Nanobody substitutions against a shikimate kinase

The target is a shikimate kinase from Candidatus Gottesmanbacteria, or possibly one domain of it.

Target sequence: MNIILIGMRGSGKTTIGKMLAEKLNMGFIETDAIIEKKIGESIIDIIEKSGWQKFRKIEHCIIKEVSFLNNCIISTGGGVVLNNKNVKLLKNNGIIIWLDTDVNILINRIGNNYHRPFLTNKKTAKEDITEAYNNRIIFYKNASSVKIVNNDYPIATVNIIINLFLKLDPYVKFKN

Starting nanobody: EVQLVESGGGLVQAGGSLRLSCVASGITIEDIAMAWYRQPPGNERDWVATILDTIIRYADSVKGRFTVSRDNAKNTLYLQMNSLEPEDTATYYCWDDPGQIWGQGTLVTVSS

Predicted structure:
Amino acid sequence: MNIILIGMRGSGKTTIGKMLAEKLNMGFIETDAIIEKKIGESIIDIIEKSGWQKFRKIEHCIIKEVSFLNNCIISTGGGVVLNNKNVKLLKNNGIIIWLDTDVNILINRIGNNYHRPFLTNKKTAKEDITEAYNNRIIFYKNASSVKIVNNDYPIATVNIIINLFLKLDPYVKFKN
Amino acid sequence: EVQLVESGGGLVQAGGSLRLSCVASGITIEDIAMAWYRQPPGNERDWVATILDTIIRYADSVKGRFTVSRDNAKNTLYLQMNSLEPEDTATYYCWDDPGQIWGQGTLVTVSS
């Protein structure tokens, strides 16, 4: 069984995912990193050069590949849930956990990194992040089996997820 | 290659109805997040409704009056607008969220 992390950029999916993988003795997969490695370009460059449609096709292909894995923490891009075929693939062999982080915290974590394209036509990163969050919240809710608030120290979030996962898959060995 | 073409706008009296269509080409809309937005004259685009699979959400200002539906065989998104008010006057846009594609828009004018 896999653990699938969904949520906005800046919600802590990579940090939480790496910690979970270590403590649960599971593999760690980051879908955006796989895309960049396979294509040889950054996500930003792929979108600027080939457009969002091409990026979403590549993303869906990677979701197919990783959905066949076992015993992995899979950290997904923020837009994976916009295509229900992705969600169906990931649910077949995994539990989907939504990492929900307050918009103001997302803004602070992202605010000095303006190198990503805006998801909206807003003029500031704060406005763009807020509108994108509001537009996507329903998709995260509908795709996930459980929501975990990630506003505090990462270890608190990790412990909540470990306790949940051990109830669902008792054969997984907890590491310290 | 992805295009969204809205149609069905026009002039209607308050209390009337219109059905807007959005025909998609270059993508299959069945399994992706799609939305309706509207831009009143001189204002920013406002969210109207969203559909993903069987999940549909409406803005409070249109809830109970507007209905979103999808015909997967025609690859077409619909907005049924009933009990129209002058405040509903706007250009209406279809939105492909994962592809970040807007349609060209269709103008709806509601006269009193």
């Amino acid at each position: 069984m896999n653990i699938i992390l969904i949520g906005m950029r800046g919600s802590g999916k990579t940090t939480i995912g790496k910690m979970l993988a270590e403590k649960l003795n599971m593999g760690f997969i980051e879908t955006d990193a796989i895309i960049e490695k396979k294509i040889g370009e950054s996500i930003i460059d792929i979108i600027e050069k080939s457009g969002w449609q091409k990026f979403r096709k590549i993303e869906h292909c990677i979701i197919k590949e990783v959905s066949f894995l076992n015993n992995c923490i899979i950290s997904t891009g923020g837009g994976v849930v916009l295509n229900n075929k992705n969600v169906k693939l990931l649910k077949n062999n995994g539990i989907i956990i939504w990492l929900d982080t307050d918009v103001n915290i997302l803004i602070n974590r992202i605010g000095n990194n303006y190198h990503r394209p805006f998801l909206t036509n807003k003029k500031t990163a704060k406005e763009d992040i807020t509108e994108a969050y509001n537009n996507r919240i329903i998709f995260y809710k509908n795709a996930s089996s459980v929501k975990i608030v990630n506003n505090d120290y990462p270890i608190a979030t990790v412990n909540i997820i470990i306790n949940l996962f051990l109830k669902l898959d008792p054969y997984v060995k907890f590491k310290n | 290659e992805v295009q969204l073409v809205e149609s069905g706008g026009g002039l209607v009296q308050a209390g009337g109805s219109l059905r807007l269509s959005c025909v998609a080409s270059g993508i299959t809309i069945e399994d992706i997040a799609m939305a309706w937005y509207r831009q009143p004259p001189g204002n920013e685009r406002d969210w109207v409704a969203t559909i993903l699979d069987t999940i549909i959400r409406y803005a409070d200002s249109v809830k109970g009056r507007f209905t979103v539906s999808r015909d997967n065989a025609k690859n077409t998104l619909y907005l049924q607008m009933n009990s129209l008010e002058p405040e509903d006057t706007a250009t209406y846009y279809c939105w492909d969220d994962p592809g970040q594609i807007w349609g060209q828009g269709t103008l709806v004018t509601v006269s009193s």

The site is mostly helical, with hydrophobic L82, I138 and F139 among polar and basic residues such as R56, N83, N84, K85 and N142. Numbering is sequential along each chain and follows no antibody scheme. All structures and effects described here come from computation, with no experimental measurement. Each variant is compared with the parent, the best design up to that point.

1. D53Y, in CDR2, is predicted to weaken binding greatly. The parent's D53 hydrogen-bonds to target N84, whereas the variant cannot be placed reliably on the target. A large aromatic ring may not fit where the short carboxylate sits.

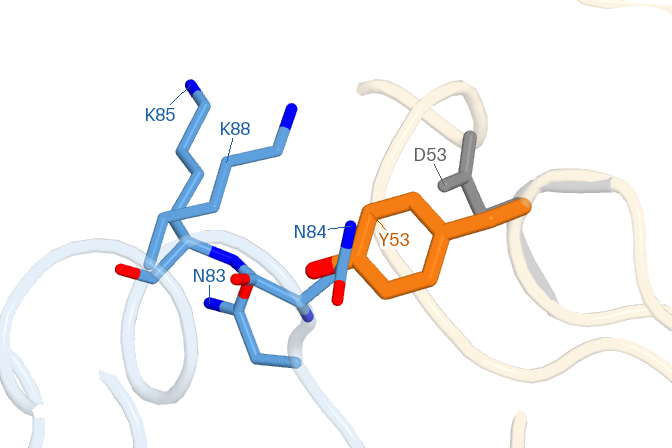
D53Y laid onto the parent's pose near target N83, N84, K85 and K88, with the old side chain gray, the new one orange and target residues blue. Throughout, dashed lines are the polar contacts of just the one model drawn; some don't hold up in repeat predictions, and the text doesn't count them.

2. With R57Q in CDR2 and D97E and P98S in CDR3, the modelled interaction gets much weaker. In the parent, R57 lies against target I138, D97 and P98 rest on target L82, and P98 meets target R56 through packing and a backbone hydrogen bond. The variant has no dependable pose. Losing the rigid proline could loosen CDR3, but the substitutions cannot be judged separately.

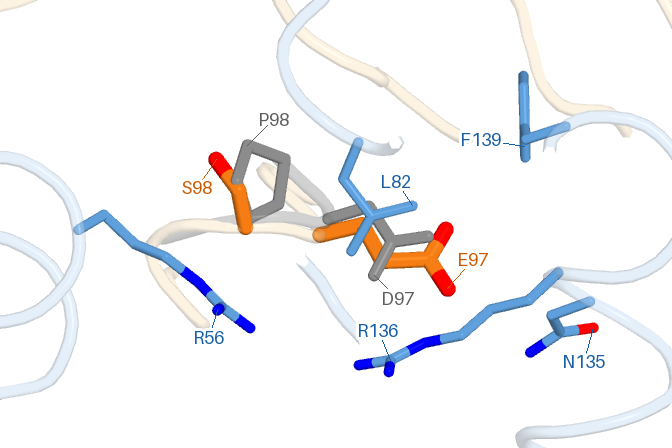
P98S and D97E with target R56, L82, N135, R136 and F139.

3. I55K, in CDR2, is predicted to be harmless but no help. The lysine keeps the isoleucine's contact with target N142 and gives up the one with I138. Elsewhere, binder R57 gains a hydrogen bond to the backbone of target N134, and binder D53 loses its bond to N84. These changes may roughly cancel, and the parent stays.

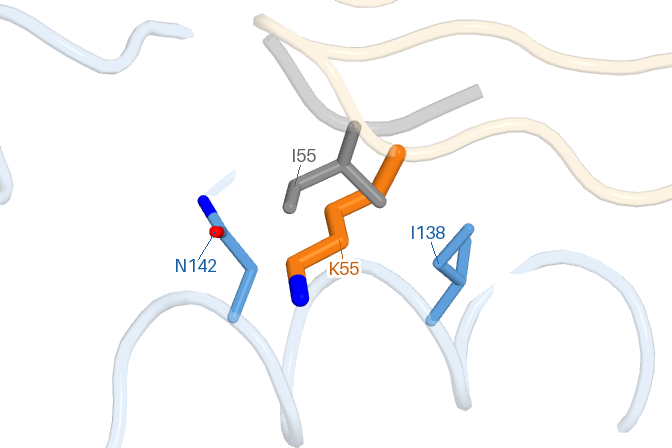
I55K beside target I138 and N142.

4. I32S in CDR1, together with L52F and I55S in CDR2, is expected to reduce affinity sharply. The parent's I32 contacts target N83, its L52 contacts F139, and its I55 contacts I138 and N142. No trustworthy pose emerges for the variant. Lost bulk at 32 or crowding at 52 is plausible, though this variant alone cannot identify the cause.

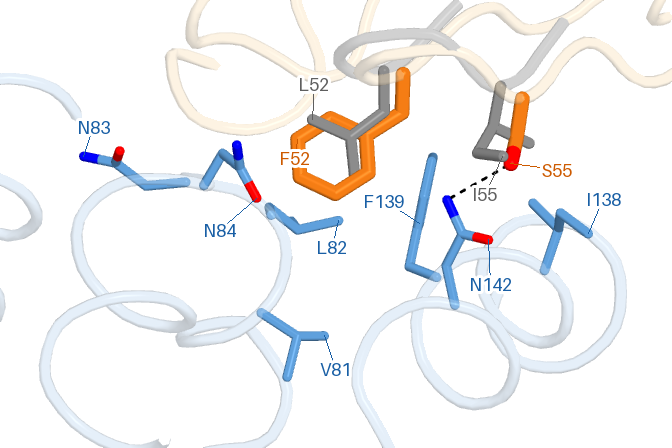
L52F and I55S with target residues including L82, I138, F139 and N142.

5. For Q100K, in CDR3, the predicted effect is strongly negative. Binder Q100 lies against target W52, and the lysine variant's placement is uncertain. A positive charge may be unwelcome near target R136, but the contacts do not establish this.

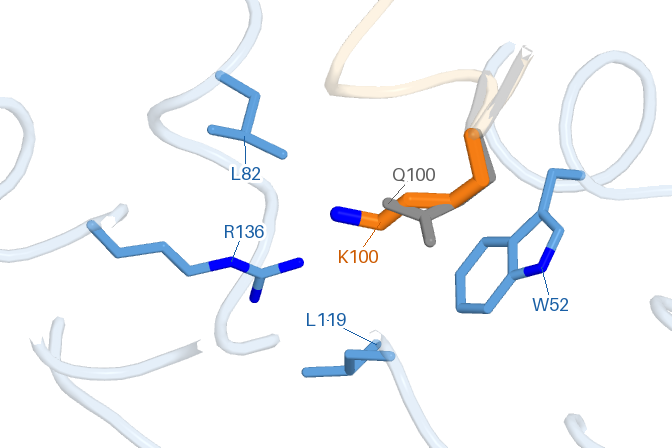
Q100K laid onto the parent's pose, with target W52, L82, L119 and R136.

6. I55S on its own is predicted to strengthen binding. Serine trades the isoleucine's packing on target I138 and N142 for a hydrogen bond to N142, whose amide suits a small hydroxyl partner. Binder R57 and Q100 gain hydrogen bonds to the backbones of target N134 and L119, respectively, and binder D97 forms a salt bridge with target R136. This variant becomes the parent. It also suggests that the trouble in variant 4 involves I32S or L52F.

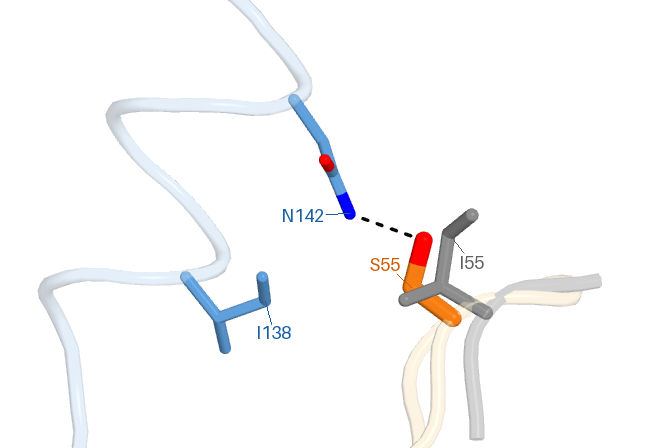
I55S beside target I138 and N142.

7. A33L, in CDR1, is predicted to be very harmful. Binder A33 nestles against target L82 and F139 while its backbone hydrogen-bonds to that of L82. With leucine, the model finds no convincing arrangement. Although the patch is hydrophobic, it probably has little room beyond a methyl group, and a larger side chain could push the backbones apart.

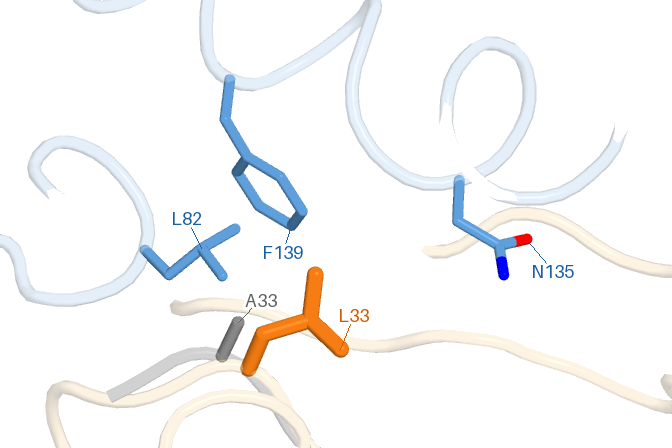
A33L with target L82, N135 and F139.

8. Pairing A33V with P98I is expected to reduce affinity greatly. Both original residues touch target L82, with backbone hydrogen bonds from A33 to L82 and from P98 to target R56. The variant's pose is unreliable. Valine may crowd position 33, as leucine seems to, but the loss of proline could matter as much.

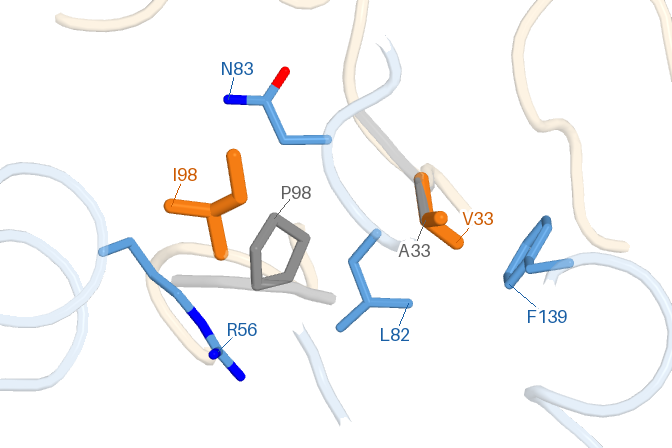
P98I and A33V laid onto the parent's pose, with target R56, L82, N83 and F139.

9. D53Y, now on the parent carrying S55, again makes the modelled interaction far weaker. Here binder D53 only grazes target N84, yet the tyrosine variant still lacks a credible pose. A lost hydrogen bond is therefore an unlikely explanation, and the ring's bulk or the missing negative charge fits both results better.

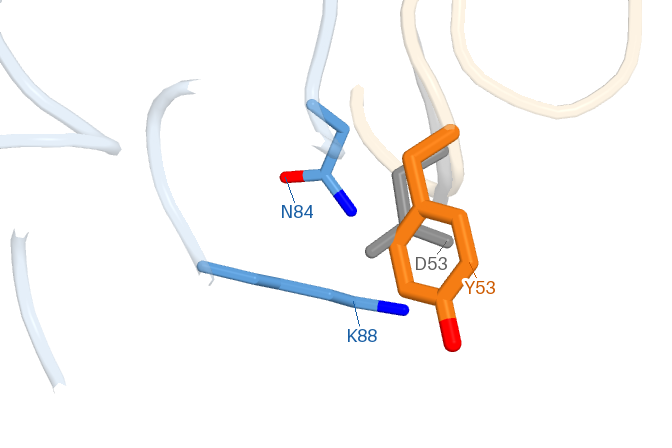
D53Y near target N84 and K88.

10. The predicted effect of A33P with S55D is severely negative. The parent has a backbone hydrogen bond between A33 and target L82, and another bond from S55 to target N142. The variant cannot be positioned with confidence. Proline has no backbone NH and restricts the loop's shape, which makes it a suspect, although the new charge at 55 is not cleared.

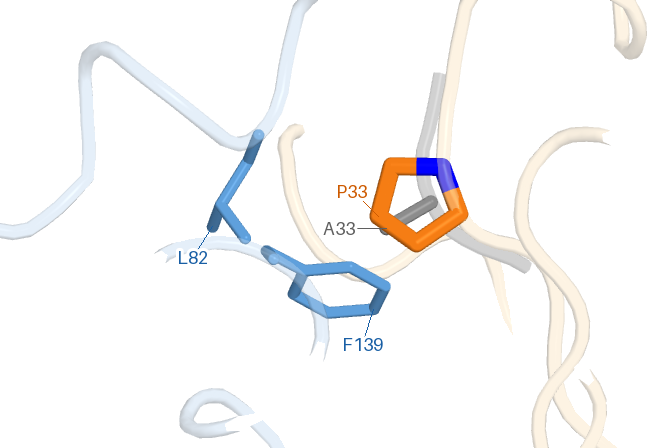
A33P against target L82 and F139.

11. D31S and I32L, both in CDR1, are together expected to enhance affinity. S31 gives up the aspartate's salt bridge with target K85 and adds a hydrogen bond to N83, while keeping the packing on K85 and the backbone bond to N84. L32 rests on target N83 as isoleucine does. Binder D97 loses its salt bridge with target R136. The new bond or a better leucine fit may outweigh these losses, and both substitutions are carried forward.

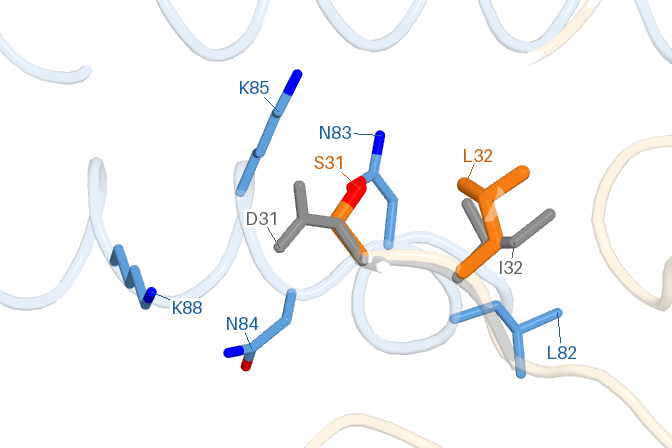
D31S and I32L with target L82, N83, N84, K85 and K88.

12. A33I with L52I is predicted to weaken binding drastically. Binder A33 and L52 both pack against target L82 and F139 in the parent, and the variant yields no reliable complex. Isoleucine preserves hydrophobicity but branches next to the backbone, so shape is the likelier problem, at either position or both.

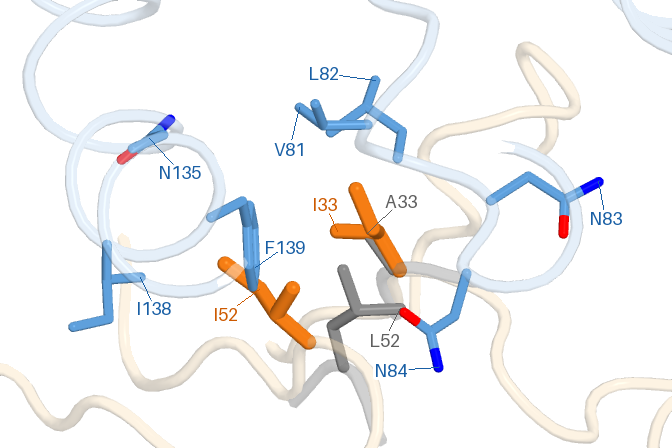
L52I and A33I laid onto the parent's pose, with target residues including V81, L82, I138 and F139.

13. With I27R in CDR1 and L52V in CDR2, the modelled interaction weakens greatly. The parent's I27 only brushes target Q53, whereas its L52 covers target L82 and F139. The variant's binding mode is unresolved. Valine may be too short for that patch, but arginine could also disturb CDR1 or repel the site's basic residues.

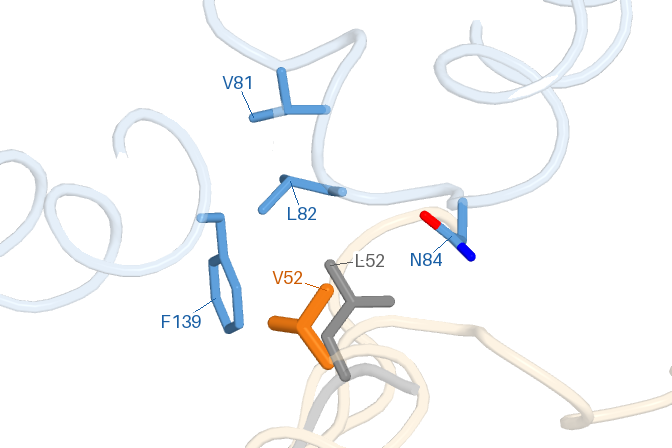
L52V laid onto the parent's pose, with target V81, L82, N84 and F139.

14. S31D with R57D is predicted to be helpful. The restored D31 loses the serine's hydrogen bond to target N83, keeps the backbone bond to N84, packs on N84 and K85, and forms a salt bridge with K88. D57 stays against target I138 without the arginine's bond to N134, and binder L52 loses contact with target L82. Added negative charge may suit this basic site, though neither substitution is isolated. Both enter the parent, so S31 is not needed to keep the earlier advance.

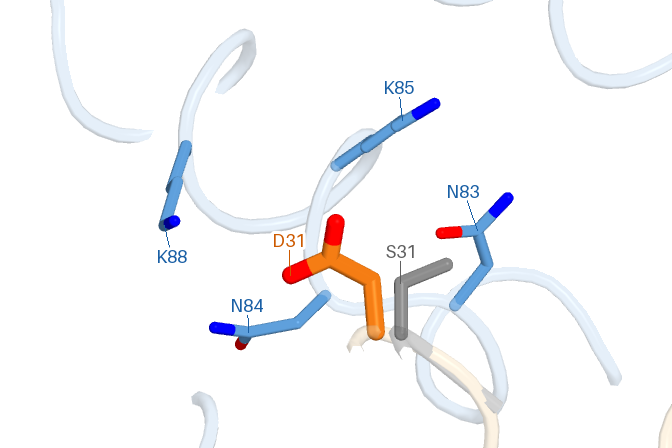
S31D with target N83, N84, K85 and K88.

15. T50A and I56K in CDR2, with G99N in CDR3, have a positive predicted effect. A50 keeps the threonine's contact with target F139, and K56, like the isoleucine, hardly reaches target I138. N99 packs against target Q53, where glycine only skims target W52. Binder W47 gains contact with target N135 and S55 gains packing on N142, while binder V2 leaves target Q53. A smaller residue at 50 may allow closer seating, and N99 adds contact surface, but the credit cannot be divided. All three are kept.

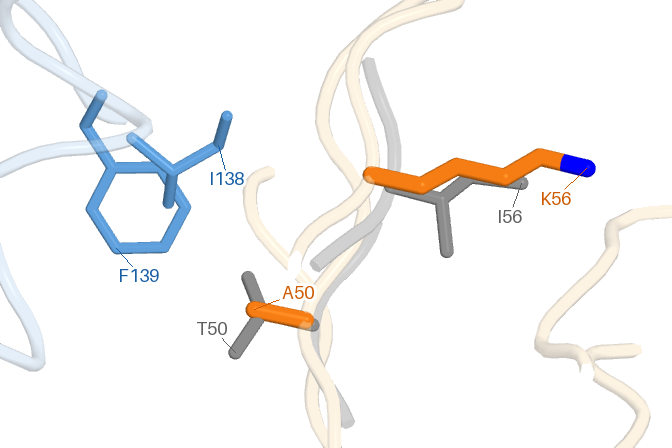
T50A and I56K with target I138 and F139.

16. D57F is expected to reduce affinity. The ring keeps the aspartate's contact with target I138 and extends to N142, and binder L52 gains contact with target N84. However, binder D31 loses its packing on N84 and its salt bridge with K88, and binder W47 separates from target N135. The local gain seems to shift the nanobody at a cost elsewhere, so D57 stays.

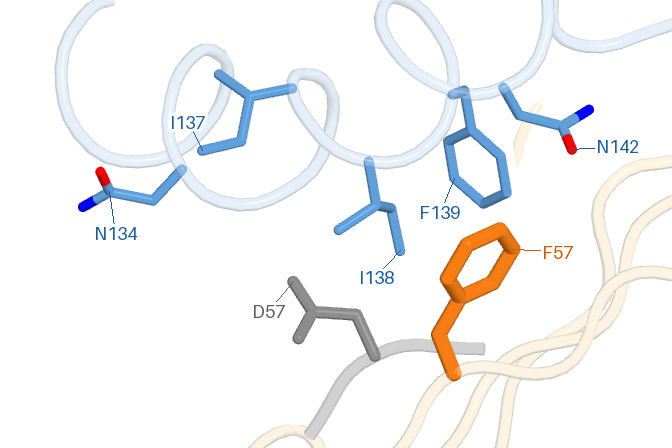
D57F with target N134, I137, I138, F139 and N142.

17. K56Y leaves predicted binding essentially unchanged. Lysine and tyrosine alike make only marginal contact with target I138, suggesting that this side chain contributes little to the interface. The parent keeps K56.

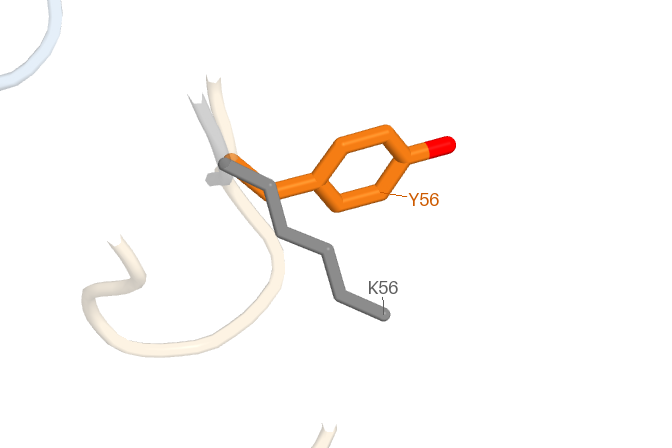
K56Y, with no target residue close enough to be drawn.

The best design overall is variant 15, which carries I32L, T50A, I55S, I56K, R57D and G99N relative to the start. Its interface is modelled with confidence, and it is predicted to bind far more strongly than the starting nanobody.

Final nanobody: EVQLVESGGGLVQAGGSLRLSCVASGITIEDLAMAWYRQPPGNERDWVAAILDTSKDYADSVKGRFTVSRDNAKNTLYLQMNSLEPEDTATYYCWDDPNQIWGQGTLVTVSS

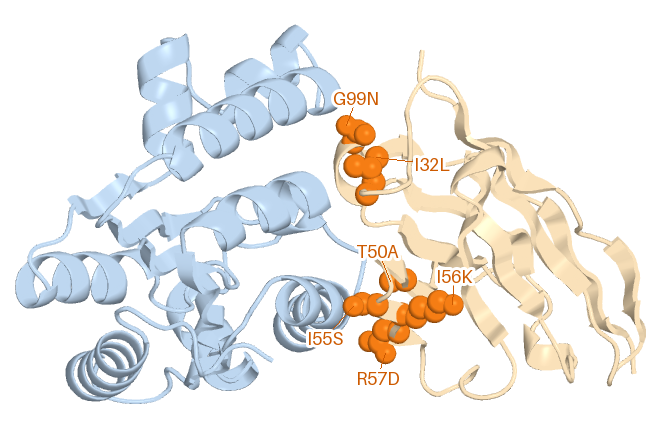
The final complex, with the target pale blue, the binder pale orange and side chains that differ from the start as orange spheres.

The predictions favor a close fit over target L82 and F139, made by binder A33, A50, L52 and P98, with backbone hydrogen bonds from A33 to target L82 and from P98 to target R56. Alanine is preferred at 33. Leucine at 52 and proline at 98 are worth keeping, although their replacements are only tested in combination.

Around this core, the models favor a small hydroxyl at binder 55 for target N142 and an aliphatic residue at 32 against target N83. Binder D31 pairs with target K88, though serine also works at 31, and D53 and D57 lie against target N84 and I138. Binder N99 and Q100 supply neutral amides against target Q53 and W52. From the framework, Y37 and W47 meet target N135, and D46 pairs with target K122. Binder position 56 appears tolerant. The predictions argue against extra bulk at 33, tyrosine at 53, phenylalanine at 57 and lysine at 100.